# Varying a minibinder against cytochrome c

Our target was cytochrome c from Pseudomonadota.

Target sequence: MKSALPLIVLIMTAANFARAETILLPDDPTFVKLGKVIYDSECAACHGPNLEGQPNWNVRKADGKLPAPPQDETGHTWHHSETQIFEMTKYGIQKFAGPDYKTDMPAFEKKLTDAEIIAVLSYIKSRWPSDVRARNTKMSGG

Starting binder: MTEDEIRELARRLQEAIDTDPEAQRKFKRKMAALQGVDPDGEVPNDSPAFQQAFAEMLREAVEEAQ

Every structure and every effect on binding here was computed by a predictive model, and none was measured.

## 1. S47M

Let's begin in the binder's third helix, where Ser47 had no lasting contact with the target. The first candidate put methionine there.

This was predicted to boost binding, and the candidate became our incumbent, the design to build on and to beat. Met47 settled against the target's Ile23 and Phe86, while the binder's Arg59 lost touch with target Thr30. The long, nonpolar side chain probably reached a hydrophobic patch that serine was too short and polar to use.

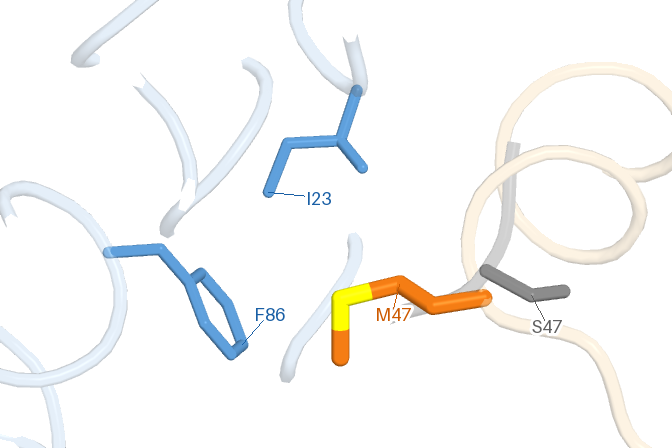
S47M beside target Ile23 and Phe86, with the old side chain in gray, the new one in orange and the target's residues in blue. Each close-up shows one of several predicted models, with close polar atoms joined by dashes; the text goes by what most predictions agree on, which may be fewer bonds.

## 2. R11L, F54L and A55R

This candidate carried three mutations. In the binder's first helix, Arg11 had formed a salt bridge with target Glu116 and a hydrogen bond to the backbone of target Lys111. In the third helix, Phe54 and Ala55 had both rested on the target's Phe31, with Phe54 also reaching its Ala115.

Predicted binding diminished sharply, and we kept the incumbent. The binder could no longer be placed reliably, so there were no new contacts to read. Losing a charge pair, removing an aromatic ring or crowding Phe31 could each have done harm.

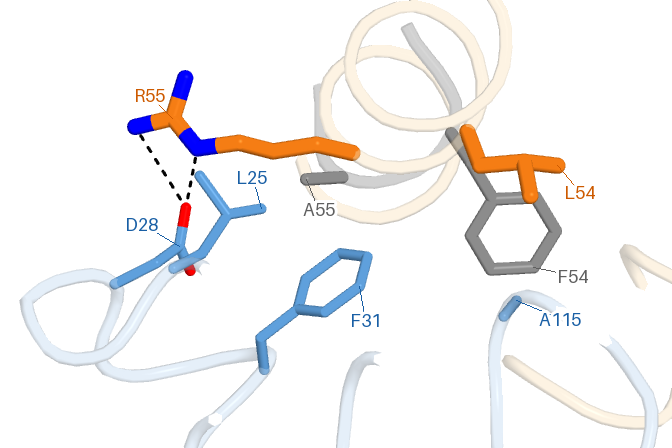
A55R and F54L, with target Leu25, Asp28, Phe31 and Ala115.

## 3. E3D

Now look at the start of the first helix. Binder Glu3 lay against the target's Val37, with its negative charge near the target's Asp40. Aspartate shortened it by one carbon.

The mutation was predicted to boost binding and was carried forward. Asp3 still touched Val37, but the close approach of like charges was gone. Reduced repulsion may have been part of the benefit.

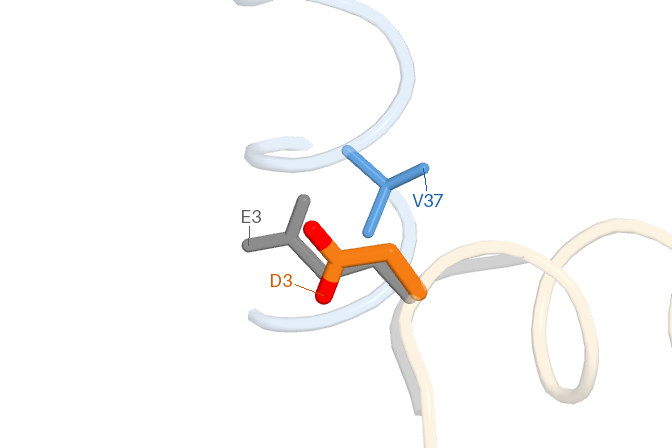
E3D next to target Val37, with the old binder superimposed on the new pose.

## 4. F54S

Here the binder's Phe54, which sat against target Phe31 and Ala115, became serine.

This single mutation was predicted to diminish binding severely, and it was dropped. No trustworthy arrangement of the complex emerged. The likely lesson is that this hydrophobic surface needed a large nonpolar partner, which a small hydroxyl side chain could not provide.

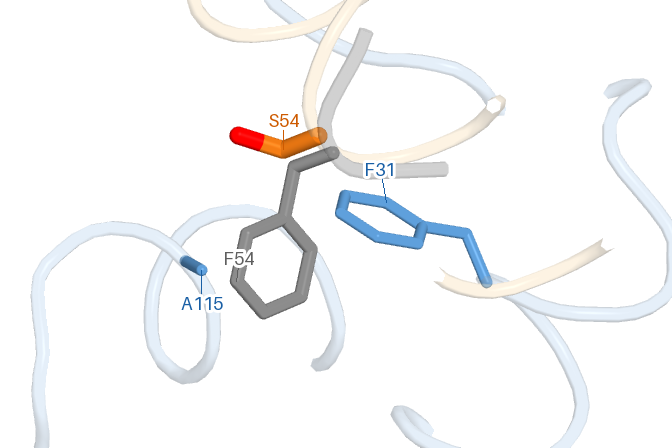
F54S, shown with target Phe31 and Ala115.

## 5. N45Q

Next came Asn45, in the loop before the binder's third helix. It had touched target Asp114 in the starting design but had no steady partner in the incumbent. Glutamine kept the amide and added a carbon.

The model predicted greatly diminished binding, so the incumbent stayed. Gln45 found no steady partner either, and the binder shifted on the target. The contacts did not explain the loss, though asparagine can adopt loop conformations that come less easily to glutamine.

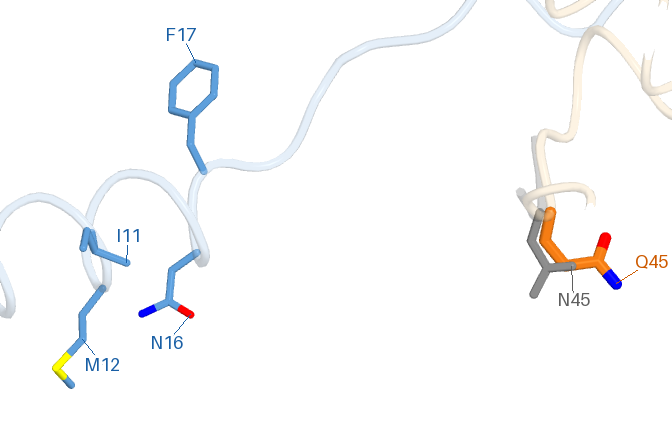
N45Q, with target Ile11, Met12, Asn16 and Phe17.

## 6. P48R

Early in the binder's third helix, Pro48 leaned on target Ile23. What happened with arginine in its place?

Predicted binding got a boost, and we had a new incumbent. Arg48 exchanged the Ile23 contact for hydrogen bonding with both the backbone and the side chain of target Thr22. Those bonds to a target loop may have helped, but so may simply relieving the helix of proline's constraints.

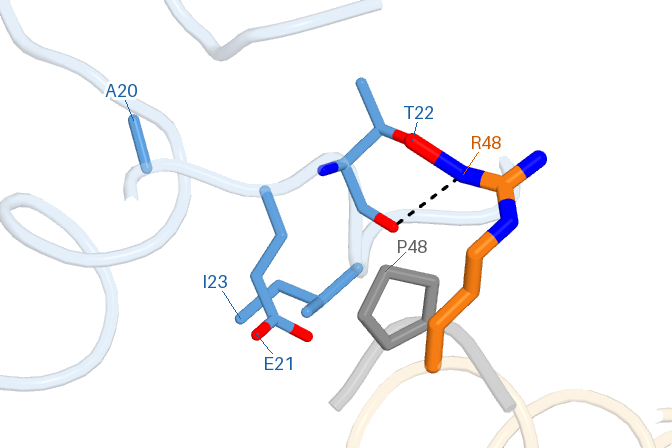
P48R alongside target Ala20, Glu21, Thr22 and Ile23.

## 7. Q14R, D18K and L34R

This candidate introduced three positive side chains. In the first helix, Gln14 had touched target Thr113. Neither Asp18 nor the binder's own Leu34, in the second helix, had engaged the target consistently.

Together, the mutations were predicted to diminish binding heavily, and none was kept. Arg14 still touched Thr113, Lys18 and Arg34 remained unengaged, and binder Arg7 even regained a salt bridge with target Glu116. So the contacts offered no explanation. The swing in charge or a disturbed binder fold might have been responsible, but we could not single out a mutation.

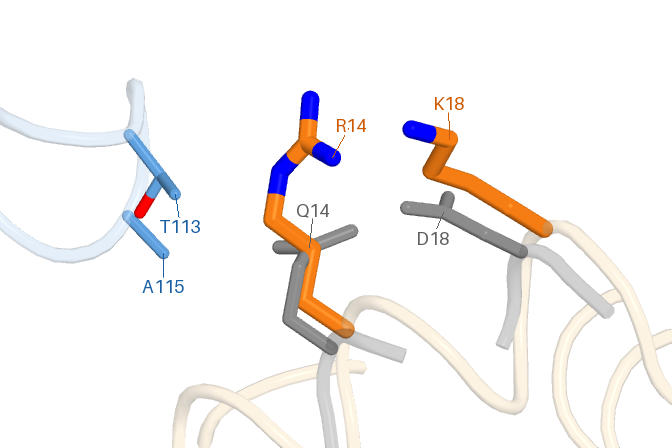
Q14R and D18K, with target Thr113 and Ala115.

## 8. R59V

Toward the end of the third helix, the incumbent's Arg59 formed a salt bridge with target Asp28 and was again touching target Thr30. It was replaced by valine.

Binding was expected to diminish steeply, so arginine stayed. Val59 retained the Thr30 contact but had no way to pair with Asp28. That suggests the charge pair was what mattered, although valine's poor fit to helices may have contributed.

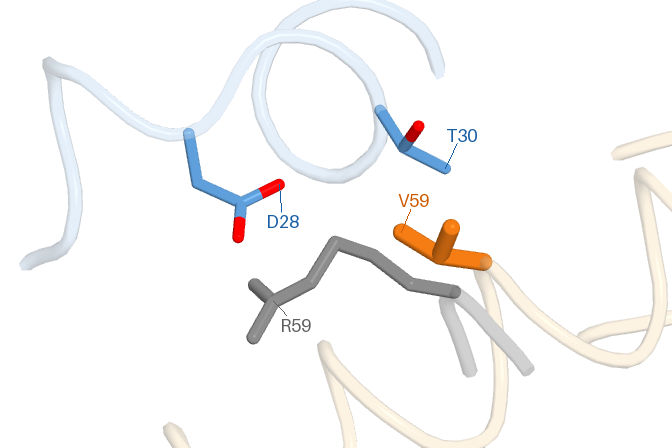
R59V near target Asp28 and Thr30.

## 9. Q14K

Let's return to binder Gln14, the neighbor of target Thr113. This time it changed alone, to lysine.

The prediction was diminished binding, and the incumbent held. Lys14 made no persistent contact, and the return of the salt bridge between binder Arg7 and target Glu116 did not compensate. Perhaps a neutral amide suited this spot better than a positive charge, which would also fit the earlier candidate carrying Arg14.

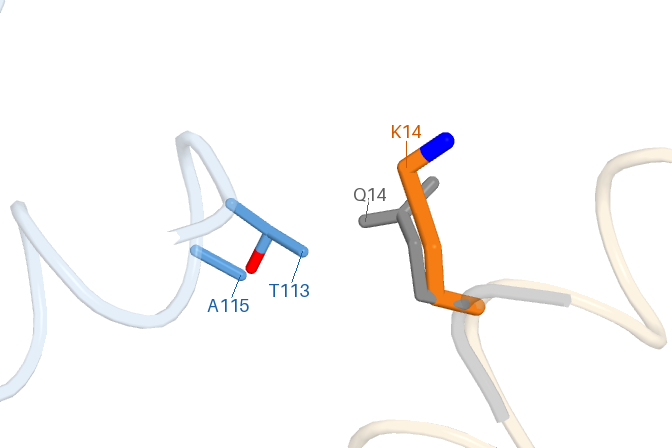
Q14K, shown with target Thr113 and Ala115.

## 10. I6L and M47F

Here two hydrophobic binder residues changed together. Ile6, in the first helix, had lain against target Lys33 and Leu34, and Met47 against target Ile23 and Phe86.

The pair was predicted to boost binding, and both entered the incumbent. Leu6 kept the same partners, while Phe47 held on to Ile23 and Phe86 and extended to the target's Asp114 and Ile118. Broader coverage by the ring is a tempting explanation, but neither mutation was tested alone.

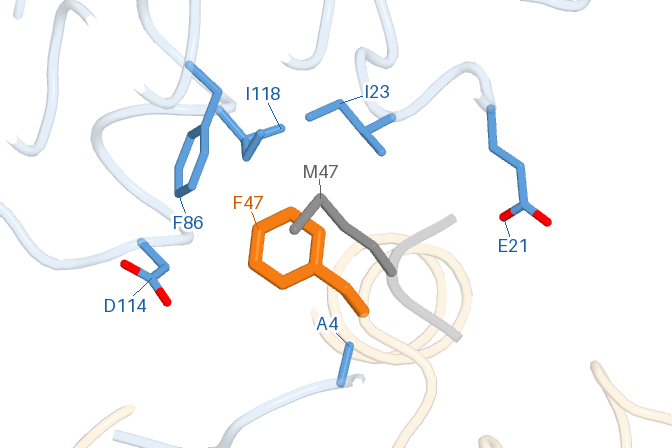
M47F among target Ala4, Glu21, Ile23, Phe86, Asp114 and Ile118.

## 11. R11H and L58M

This candidate put histidine in place of Arg11, which held the target's Glu116 and the backbone of its Lys111. It also put methionine in place of Leu58, which covered target Thr30 and Phe31 from the third helix.

Modelled binding diminished, and both mutations were set aside. His11 hydrogen-bonded to Glu116, but the salt bridge and the backbone bond were gone. Met58 kept Thr30 and lost Phe31. Each position gave something up, so either or both could have been responsible.

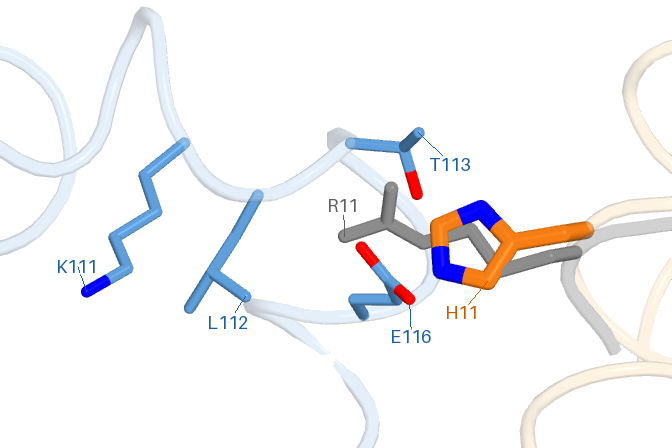
R11H, with target Lys111, Leu112, Thr113 and Glu116.

## 12. D3L

The binder's Asp3 sat against the target's Val37. How did leucine fare there?

It was predicted to diminish binding drastically, and aspartate remained. Leu3 touched Val37 too, so the contacts did not account for the result. Leucine could not repel target Asp40, which tells us that avoiding repulsion was not the whole story. Possibly an acidic residue helped stabilize the start of the helix, where negative charge is generally favorable.

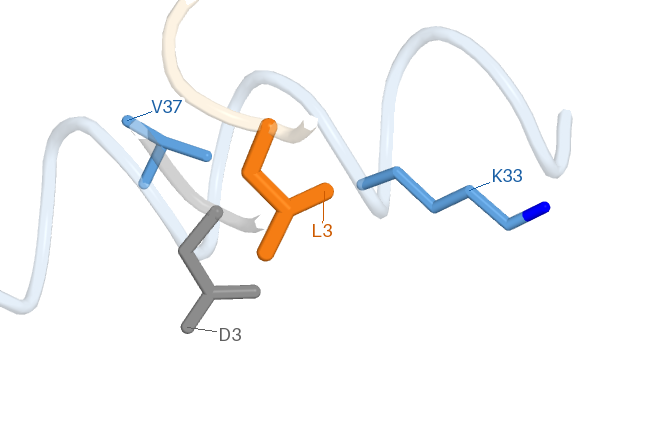
D3L beside target Lys33 and Val37.

## 13. L58T

Now binder Leu58, resting on target Thr30 and Phe31, was changed by itself to threonine.

Diminished binding was the prediction, and we stayed with leucine. Thr58 only grazed those same residues. It was probably too short and polar to cover this surface, and as with Met58, a poorer contact with Phe31 accompanied a poorer result.

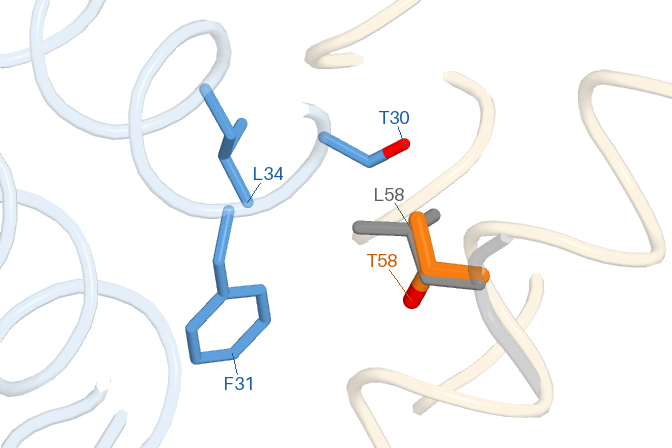
L58T, with target Thr30, Phe31 and Leu34.

## 14. E42Y, P44Y and F47D

In this candidate, tyrosines replaced the binder's loop residues Glu42 and Pro44, neither of which had a regular target partner. Aspartate replaced Phe47, which spanned target Ile23, Phe86, Asp114 and Ile118.

The combination was predicted to diminish binding greatly and went no further. The tyrosines made no lasting contacts, Asp47 merely brushed Ile23, and the binder moved on the target. A carboxylate likely sat poorly on a mostly hydrophobic patch beside Asp114, though the loop mutations may have shared the blame.

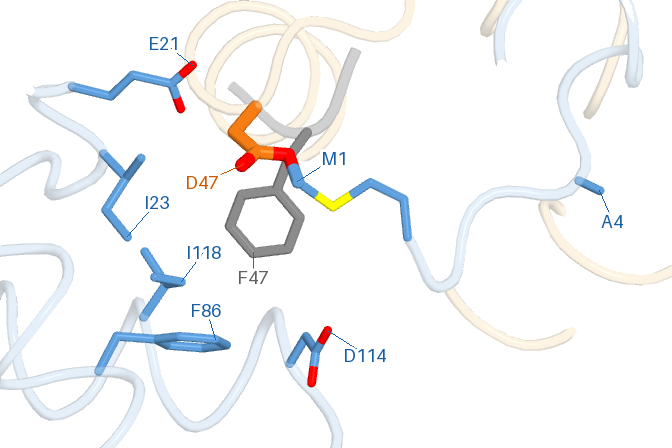
F47D, with target Met1, Ala4, Glu21, Ile23, Phe86, Asp114 and Ile118.

## 15. F47M, R48A and Q51A

All three of these mutations fell in the binder's third helix. Phe47, on the patch we just discussed, went back to methionine. Alanines replaced Arg48, which hydrogen-bonded to target Thr22, and Gln51, which touched target Ile118.

This candidate was predicted to boost binding and took over as incumbent. Met47 contacted target Ile23, Phe86 and Ile118. Ala48 left Thr22 for Ile23, and Ala51 met target Leu25 as well as Ile118. Elsewhere, binder Phe50 picked up target Asp114 and Ala115, and binder Gln14 renewed its contact with target Thr113.

Smaller side chains may have let the helix sit closer, although the credit belonged to the set as a whole. Notice that the Thr22 hydrogen bonds were dispensable in this setting.

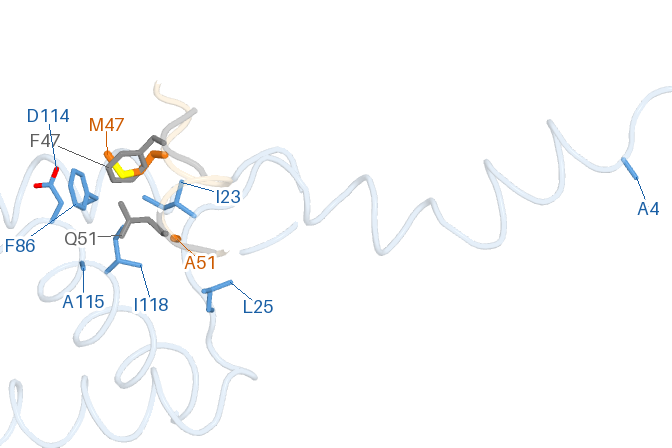
F47M and Q51A among target Ala4, Ile23, Leu25, Phe86, Asp114, Ala115 and Ile118.

## 16. M47I

Binder Met47, lying on target Ile23, Phe86 and Ile118, was exchanged for branched isoleucine.

Predicted binding was essentially unchanged, so the incumbent kept its place. Ile47 touched the same residues, and binder Met1 made a backbone hydrogen bond to target Lys33. The patch apparently cared more about nonpolar bulk than exact shape.

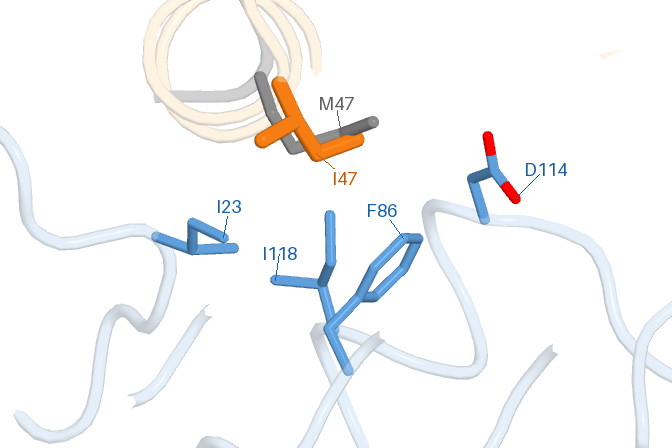
M47I, with target Ile23, Phe86, Asp114 and Ile118.

## The design and its lessons

The best design overall was candidate 15. It differed from the start by E3D, I6L, S47M, P48A and Q51A, and it was predicted to bind far better, with a confidently modelled interface.

Final binder: MTDDELRELARRLQEAIDTDPEAQRKFKRKMAALQGVDPDGEVPNDMAAFAQAFAEMLREAVEEAQ

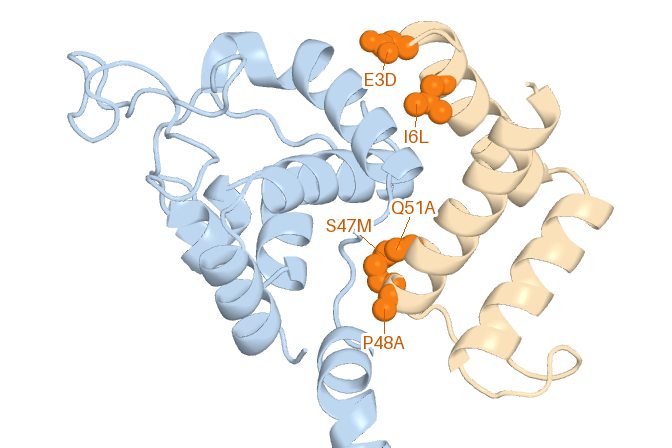
The whole final complex, with the target in pale blue, the binder in pale orange and the side chains that differ from the start as orange spheres.

So what did this target want from a binder? The predictions favored an interface carried by the first and third helices. On the first, they preferred aspartate at position 3, arginine at 11 to hold target Glu116 and the Lys111 backbone, and glutamine at 14. Binder Leu6 and Ala10 covered target Leu34, while binder Arg7 bonded with target Ser41, Glu42 and Glu116, although positions 7 and 10 were never varied.

On the third helix, they favored a sizable hydrophobic residue at 47 for the target's Ile23, Phe86 and Ile118, best in combination with alanines at 48 and 51 and with binder Phe50 alongside. They also favored phenylalanine at 54 and leucine at 58 against target Phe31, and arginine at 59 opposite target Asp28.

Finally, the predictions argued against small polar or acidic side chains on those hydrophobic patches, and against giving up the salt bridges at binder positions 11 and 59. They also disfavored leucine at 3, extra positive charge around 14, and even lengthening the binder's loop residue Asn45 to glutamine.